# Recognizing the bS18 Acetyltransferase with a Minibinder

An arginine stood on a strand at one edge of the binding site, offering a positive charge to pair with and a long stem to lean against. It belonged to the target, the bacterial [ribosomal protein bS18]-alanine N-acetyltransferase, and the starting design was a 63-residue minibinder.

Target sequence: MDFYIKNVSKNDLAEILEIEKVCHARPWDEKAFNVEISKFFSALSFFFAARDKASDRLLGYIIADKIADYAHISNVAVAPEFRKNGIATGLLKQVERQVFAAGLSSLTLEVRENNEAALEMYKKFGYEIKGRRPKFYEDKYDGLIMWKRL

Starting binder: MKKEKYYKVTFDVVKGEETKEFELLLPESKYSAEEVGLVMYAVKKALAEAYKGFVIVGPRVVN

In silico complex, binder last:
Amino acid sequence: MDFYIKNVSKNDLAEILEIEKVCHARPWDEKAFNVEISKFFSALSFFFAARDKASDRLLGYIIADKIADYAHISNVAVAPEFRKNGIATGLLKQVERQVFAAGLSSLTLEVRENNEAALEMYKKFGYEIKGRRPKFYEDKYDGLIMWKRL
Amino acid sequence: MKKEKYYKVTFDVVKGEETKEFELLLPESKYSAEEVGLVMYAVKKALAEAYKGFVIVGPRVVN
Repeated sequence: MDFYIKNVSKNDLAEILEIEKVCHARPWDEKAFNVEISKFFSALSFFFAARDKASDRLLGYIIADKIADYAHISNVAVAPEFRKNGIATGLLKQVERQVFAAGLSSLTLEVRENNEAALEMYKKFGYEIKGRRPKFYEDKYDGLIMWKRL
Repeated sequence: MKKEKYYKVTFDVVKGEETKEFELLLPESKYSAEEVGLVMYAVKKALAEAYKGFVIVGPRVVN
């Protein structure tokens, strides 16, 4: 599958909302994404989308927030039918490059303890577990806080 | 009483297994999306200074 990574625009919003609804148990609403898009245009966040080169369909997105000397990945999603095509890897590489280019030294994220595929991917990227939020997801699964020094 | 709509913004600070949660309700009648983003950034910076050694995680989705 041949895809490209781009900066978010308001024109992406409808497709982002469709993916969000199927990817997350507690999906963000339109207001939350409008806030994050505004933050991106004010250089307070990093927000990228992946699109298919042939059809121009939105395939996934990643959002990271700037926090002092590091950034925090707050949302990452890939449409279920396009998983295992390197899209999440491509999005993560782009956000790491842009966070580093902005002069930030680290990235942090949270991942559900039972999301084995995501954990494996982040460990391969050099992320390490540094914290834990007991029963954060659905009052059942711990949230693992992972860090990478860039 | 009028039915206010809010941006509900949460901020969590984490160290080890310790978590503290903070919440702001920002009325839609007084704040644009851009202003909410600026407030979120300012609060995160203040929390990072006040809670050294903690990781600032979030935000909770604004509804």

Every structure here was predicted, and every effect was computed from the modelled interface rather than measured.

The arginine was target Arg133. The binder's first strand met it and neighboring Arg132, the binder's helix faced target Val35, Leu44 and Ile67, and its third strand ran alongside target Tyr70 and His72. Each trial altered the incumbent, the best design so far. Swaps always refer to the binder, and the residues they touched belong to the target.

## The arginine edge and the helix

Trial 1 combined V14I and E17D. Binder Val14 had rested against Arg133 and Ile145, while Glu17 grazed Arg132 and Pro134. The takeaway was that predicted binding deteriorated. Ile14 kept valine's partners, but the backbone hydrogen bond from binder Gly16 to target Arg132 disappeared. A bulkier branch or a shorter acid may have nudged the loop aside.

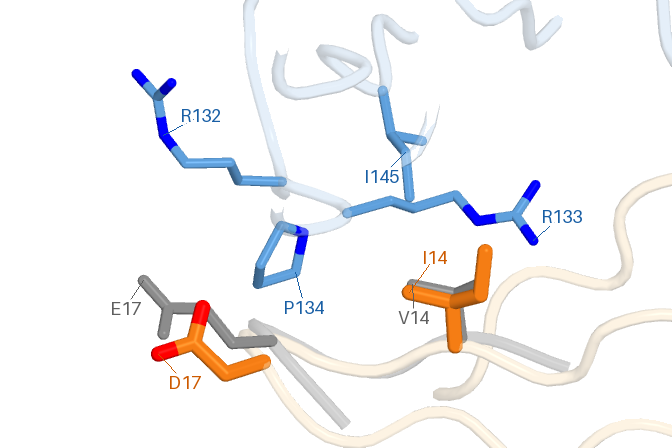
V14I and E17D beside target Arg132, Arg133, Pro134 and Ile145, with old side chains gray, new ones orange and target residues blue. These views use one predicted model apiece and draw its polar contacts as dashes; the discussion ignores those that don't recur across predictions.

Trial 2 made M40A and K44D in the helix. Binder Met40 had skimmed Val35, Glu36 and Lys39; Lys44 had formed a salt bridge with Asp65 and leaned on Ile67. Benchmarked against the incumbent, the variant ranked far lower for predicted binding. The model could not place it reliably. An acid facing target Asp65 was a plausible culprit, though the methionine was lost too.

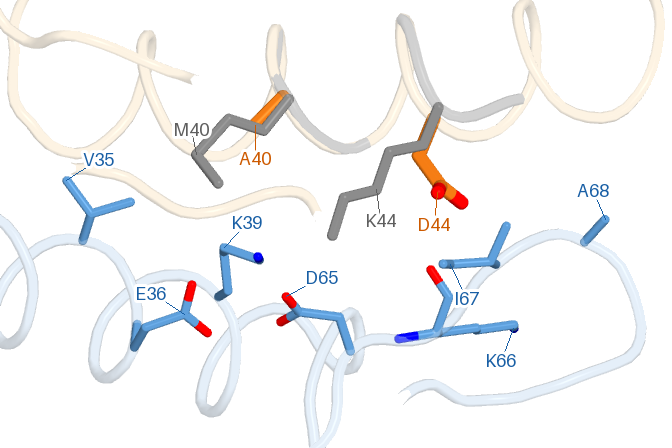
M40A and K44D laid onto the earlier pose, near target Val35, Lys39, Asp65 and Ile67.

Trial 3 brought Y6N, V14G and N63S. Binder Tyr6 had made a backbone hydrogen bond to Lys31, Val14 lay against Arg133 and Ile145, and Asn63 brushed Asp29 and Lys31. So altered, the binder was predicted to bind less readily. Ser63 gained a backbone hydrogen bond to Asp29, but Asn6 and Gly14 held no lasting contact, and Gly16 lost its bond. Removing valine's nonpolar bulk may have loosened that edge.

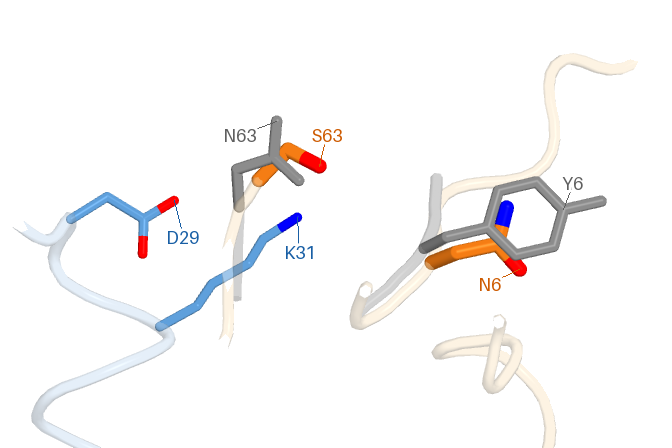
N63S and Y6N near target Asp29 and Lys31.

## The face around target Val35

Trial 4 paired A33E with P59N. Binder Ala33 had sat against Asn34 and Val35, and Pro59 lightly touched Asp65 and Ser74. The swaps raised predicted affinity greatly, and the variant became the incumbent. Glu33 kept alanine's contacts and reached Lys10 for a salt bridge, while Asn59 lay loosely near Lys39, Asp65, Ile67 and His72. The new charge pair could have helped, as could freeing the strand from proline's rigid ring.

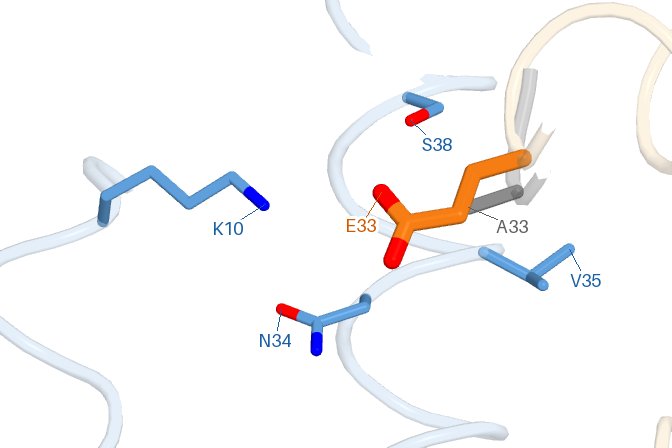
A33E among target Lys10, Asn34, Val35 and Ser38.

Trial 5 introduced T19S and V61Y. Binder Thr19 had touched Arg133, and Val61 had met Ala32 and Val35. The pair probably left the binder holding on more tightly, by prediction, and both were carried forward. Ser19 retained its contact, while Tyr61 spread across Trp28, Ala32 and Glu36 and hydrogen-bonded to the last. A ring tipped with a hydroxyl seemed suited to this partly polar patch. Binder Glu33 lost its bridge to Lys10, suggesting that bridge was dispensable.

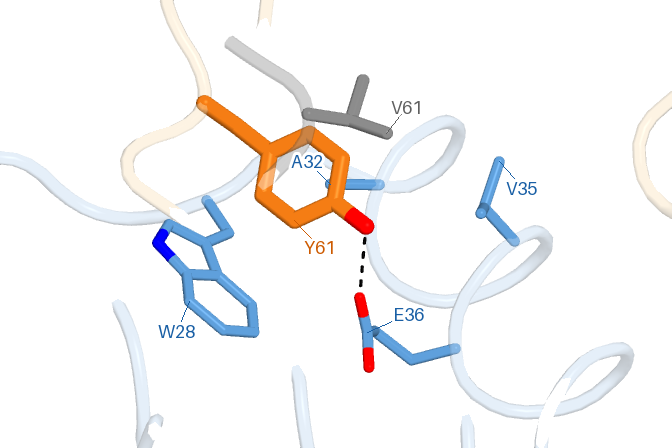
V61Y among target Trp28, Ala32, Val35 and Glu36.

## The strand beside target His72

Trial 6 joined V14I to G58R. Binder Val14 had contacted Arg133 and Ile145, and Gly58 had just reached His72 and Ser74. After these swaps, the binder was expected to bind more loosely. Arg58 lay against His72 and Phe136 and paired with Glu110, but also approached the like charge of Arg133. Ile14 lost Ile145. Repulsion and disturbed packing may have outweighed the new salt bridge.

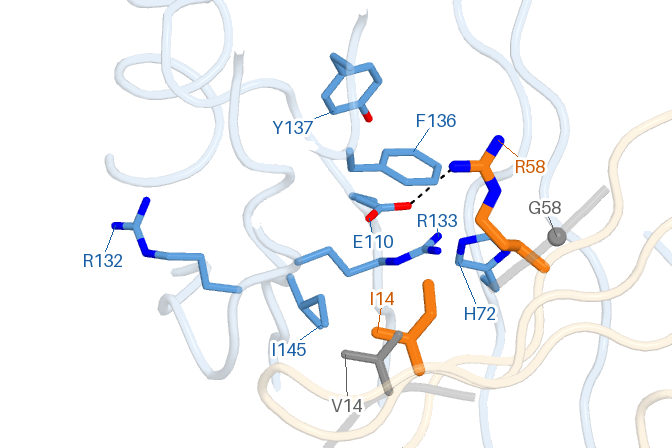
G58R and V14I near target His72, Glu110, Arg133, Phe136 and Ile145.

Trial 7 tested V57I with G58R. Binder Val57 had nestled against His72 and Ile145, next to the lightly engaged Gly58. Here the computed result was weaker binding. Ile57 traded its packing for a backbone hydrogen bond to His72, and Arg58 again paired with Glu110. Binder Asn59 lost hydrogen bonds it had been making to Glu36 and Asp65, so the added bulk perhaps displaced the strand.

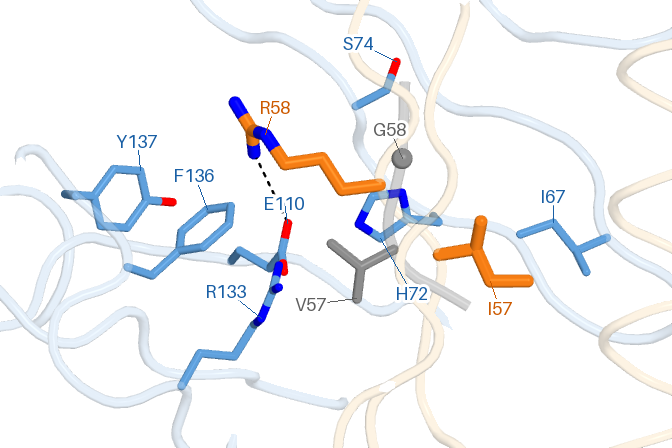
V57I and G58R near target His72, Glu110 and Phe136.

Trial 8 grouped V14I, G53A and G58R. Binder Val14 and Gly58 began with the same partners as before, and loop residue Gly53 had no regular partner. Set against the incumbent, the variant ranked lower for predicted binding. The pose shifted: Ile14 kept valine's contacts, Ala53 grazed Tyr70, Arg58 met Phe136 without a salt bridge, and Gly16 lost its bond to Arg132. Replacing flexible glycines may have hindered the fit.

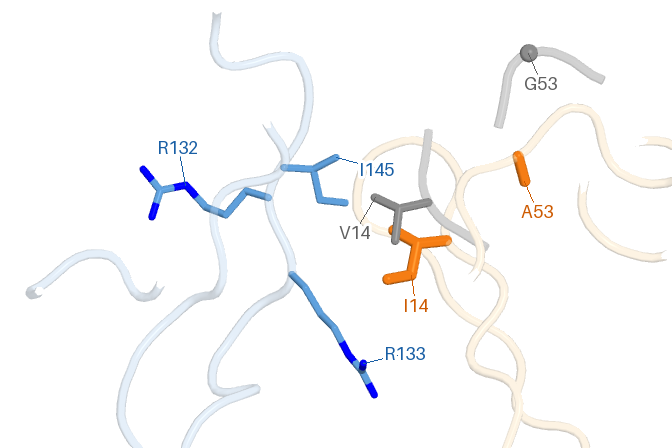
V14I and G53A, with target Arg132, Arg133 and Ile145.

## Charges across the interface

Trial 9 made E28W, K44R and G58S. Binder Glu28 had paired with Lys31, Lys44 had bridged to Asp65 while touching Ile67, and Gly58 skirted His72 and Ser74. With these swaps, the modelled binder bound less readily. Arg44 preserved lysine's interactions, including its uncomfortable closeness to Lys39, and Ser58 made only glancing contacts. The tryptophan touched Lys31 but could not pair with its charge, a likely cost.

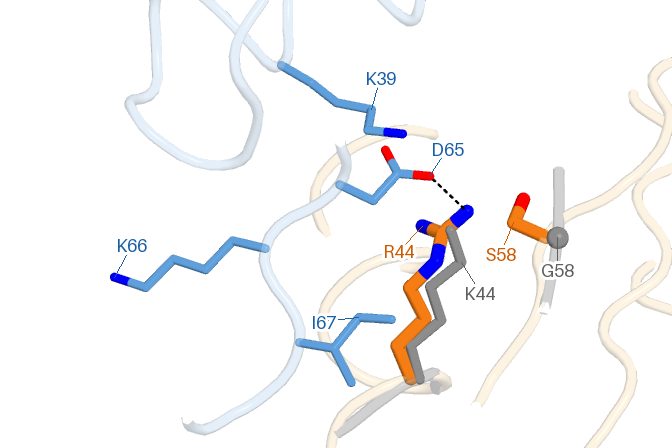
K44R and G58S, with target Lys39, Asp65, Lys66 and Ile67.

Trial 10 altered the acids through D12E, E28G and E33D. Binder Asp12 had formed a salt bridge with Arg133 and Glu28 with Lys31, while Glu33 rested on Asn34 and Val35. Together the swaps lowered predicted affinity sharply. Glu12 and Asp33 kept their predecessors' contacts, whereas Gly28 scarcely reached Lys31. The missing bridge was again a suspect, though it did not clearly explain so large a drop.

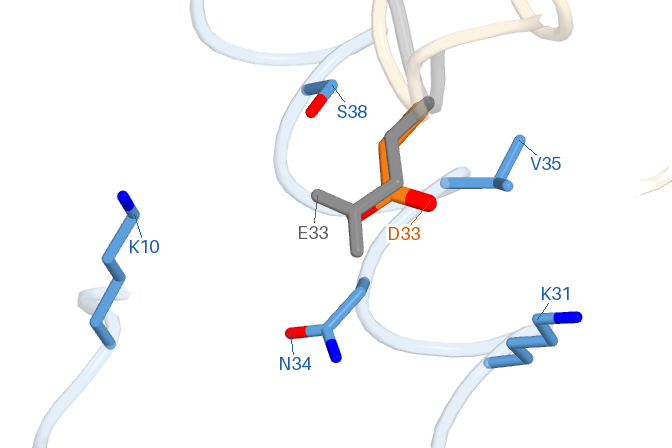
E33D among target Lys10, Lys31, Asn34, Val35 and Ser38.

Trial 11 combined E17D and N63D. Binder Glu17 now lay against Arg132, and Asn63 brushed Asp29. The prediction left the binder holding about as tightly, and the incumbent stayed. Asp17 only grazed Arg132 and Pro134, and Asp63 sat near the like charge of Asp29. These peripheral contacts apparently counted for little in this pose.

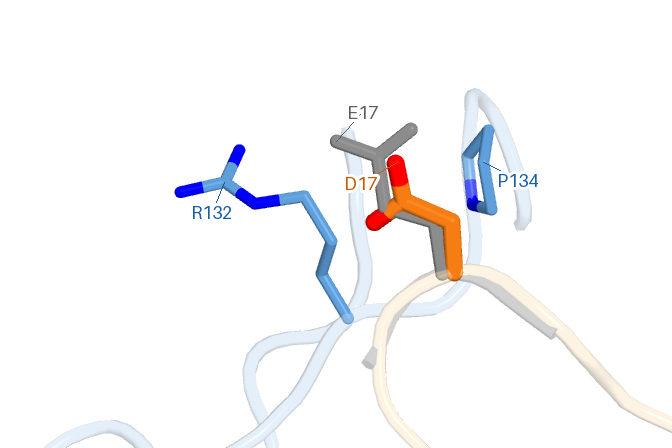
E17D beside target Arg132 and Pro134.

Trial 12 coupled D12S with G58R. Binder Asp12 had paired with Arg133, and Gly58 had hovered by His72 and Ser74. Afterward, the binder was expected to bind far more loosely. Ser12 hydrogen-bonded to Arg133. Arg58 turned toward Trp28, bridging to Glu36 and Asp65 near the positive Lys39, while binder Asn59 lost its bonds to those same acids. The arginine may simply have taken its neighbor's partners; it had accompanied a predicted loss wherever it appeared.

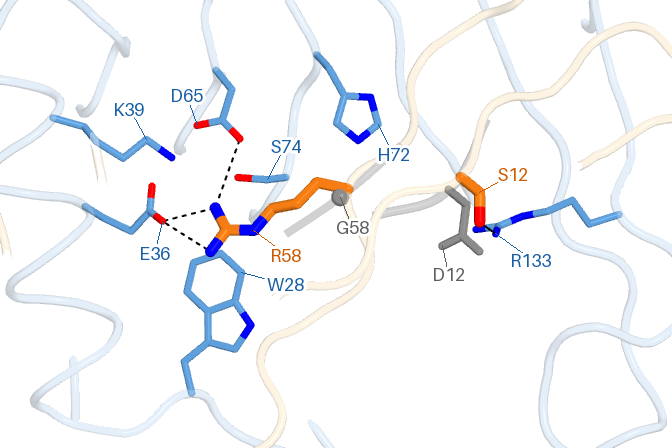
G58R and D12S near target Trp28, Glu36, Lys39, Asp65 and Arg133.

## The helix and the aromatic contacts

Trial 13 made K44E and Y61A. Binder Lys44 had engaged Asp65 and Ile67, and Tyr61 had covered Trp28, Ala32 and Glu36. The upshot was a decline in predicted binding. Glu44 kept Ile67 without the salt bridge, and Ala61 touched only Val35. Losing the broad ring plausibly hurt, as might bringing an acid toward target Asp65.

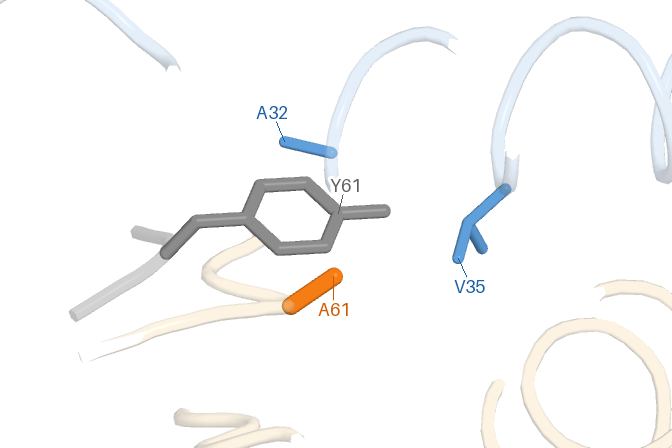
Y61A near target Ala32 and Val35, with the old binder laid onto the new pose.

Trial 14 replaced tyrosines through Y7E and Y41W. Binder Tyr7 had leaned on Lys31 and Val35, and Tyr41 on Leu44 and Lys66. Compared with the incumbent, the variant ranked far lower for predicted binding. No dependable pose emerged. Glutamate may have been too polar for target Val35, or tryptophan too large for its place.

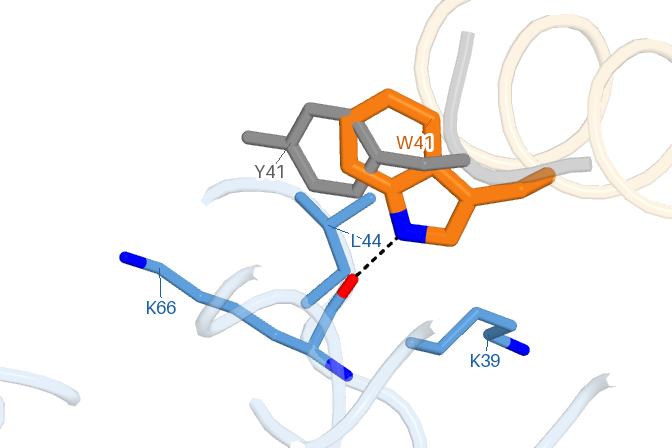
Y41W near target Lys39, Leu44 and Lys66.

Trial 15 gathered D12S, E17D and K44A. Binder Asp12 had bridged to Arg133, Glu17 had touched Arg132, and Lys44 had paired with Asp65 while close to Lys39. Carrying these swaps, the binder was predicted to bind more readily, and it became the incumbent. In a shifted pose, Ser12 hydrogen-bonded to Arg133, Asp17 gained a salt bridge with Arg132, and Val14 added contacts with Gly131 and Arg132. Ala44 kept Ile67 with no charge for Lys39 or Asp65 to repel, perhaps letting the binder resettle. D12S and E17D had brought no gain in earlier combinations, so context apparently mattered.

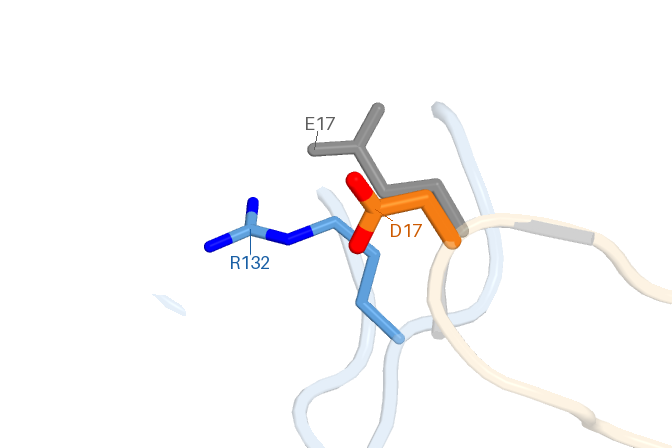
E17D beside target Arg132.

## Position 14 and the helix flank

Trial 16 introduced V14M, E21W and Y41E. Binder Val14 had fitted against Gly131, Arg132, Arg133 and Ile145, Glu21 had grazed Arg133, and Tyr41 lay on Leu44 and Lys66. These swaps cut predicted affinity severely. The variant's placement was too uncertain for contacts to be read. Crowding by the larger residues or loss of the tyrosine ring could have been responsible.

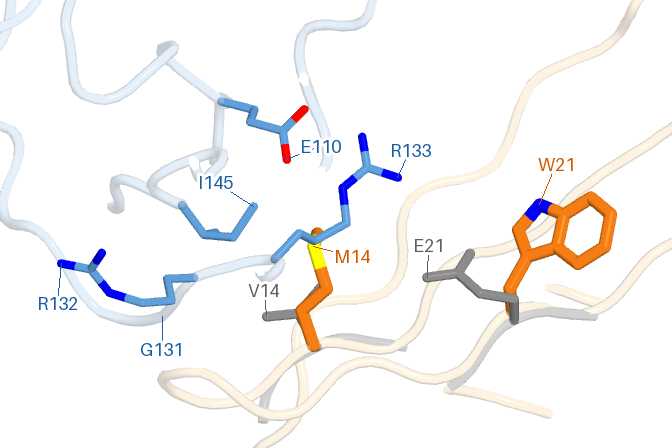
V14M and E21W laid onto the earlier pose, near target Gly131, Arg132, Arg133 and Ile145.

Trial 17 made the charge-preserving swaps E34D and K45R. Binder Glu34 had skimmed Ser38 and Ser42, and Lys45 had rested on Ala68. According to the model, they left the binder holding far less tightly. Asp34 hydrogen-bonded to Ser38, and Arg45 drew back from Ala68. The pose moved, parting binder Asp17 from its salt bridge with Arg132 and binder Phe54 from Thr108 and Lys130. Small changes on the helix seemed to have unsettled distant contacts.

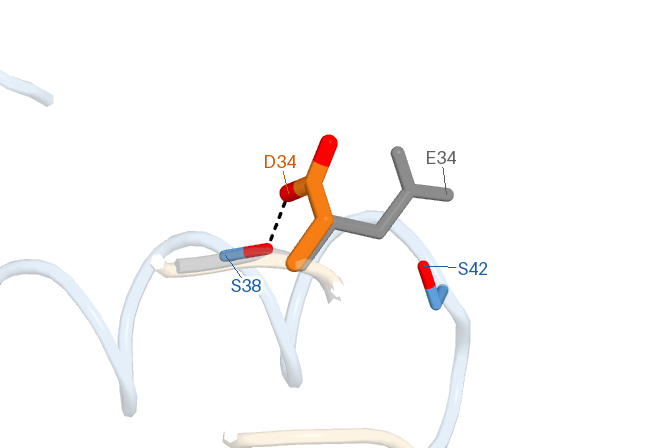
E34D beside target Ser38 and Ser42.

Trial 18 combined V14D, E18D and L38R. Binder Val14 had lain between the target's arginine stretch and Ile145, while Glu18 brushed Arg132 and Leu38 brushed Leu44. After the swaps, predicted binding was far looser, and the incumbent stayed. Asp18 lost contact and Arg38 remained marginal. Asp14 formed a salt bridge with Arg133, but valine's packing vanished, along with the bonds from binder Gly16 and Asp17 to Arg132. A charge pair appeared to be a poor substitute for nonpolar fit.

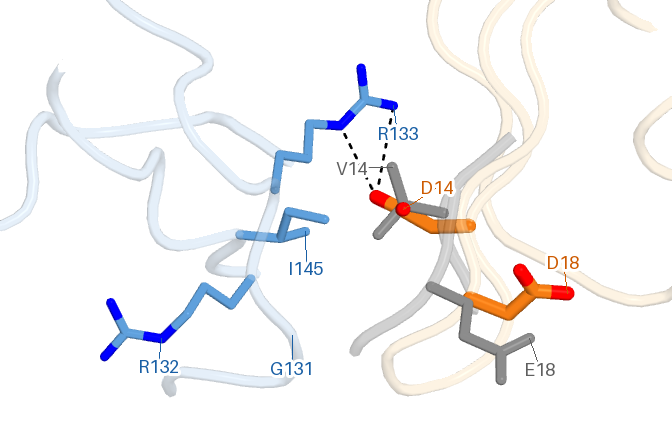
V14D and E18D near target Gly131, Arg132, Arg133 and Ile145.

## What this target wants from a binder

The best design came from trial 15 and carried D12S, E17D, T19S, A33E, K44A, P59N and V61Y. It was predicted to bind far better than the start, with a confidently modelled interface.

Final binder: MKKEKYYKVTFSVVKGDESKEFELLLPESKYSEEEVGLVMYAVAKALAEAYKGFVIVGNRYVN

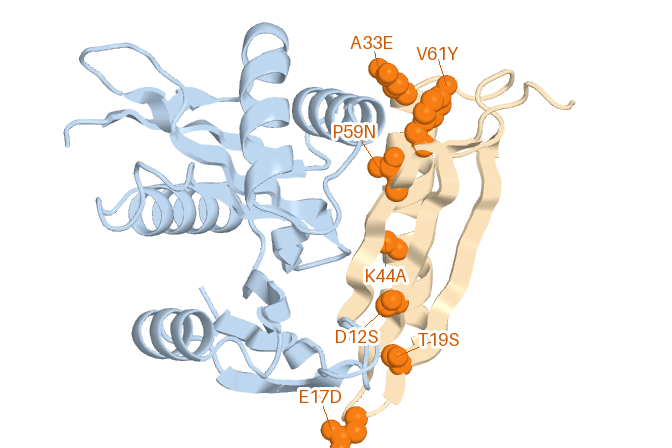
The whole final complex, with the target pale blue, the binder pale orange and side chains that differ from the start as orange spheres.

Because swaps always came in groups, single-position preferences remained inferences. At the target's arginine edge, the predictions favored a compact, nonpolar Val14, flanked by Ser12 bonding to Arg133 and by the Gly16 backbone and acidic Asp17 engaging Arg132.

Across the helical face, they favored binder Tyr7, Glu33 and Val36 against target Val35, an acid at binder position 28 for Lys31, and Tyr41 against Leu44 and Lys66. A small, neutral Ala44 suited Ile67, with binder Lys45 beside Ala68.

On the third strand, binder Phe54 covered Thr108, Lys130, Ile145 and Trp147, Val55 made a backbone bond to Tyr70, and Ile56 met His72 and Arg133. The favored continuation kept Gly58, with Asn59 and Tyr61, although in the final pose that tyrosine had moved to target Asp29 and Lys31.

The predictions disfavored combinations that replaced binder Val14, Glu28 or Tyr41, put an acid at 44, or added a side chain at 58. New salt bridges offered no assurance of a predicted gain when existing packing and hydrogen bonds were given up for them.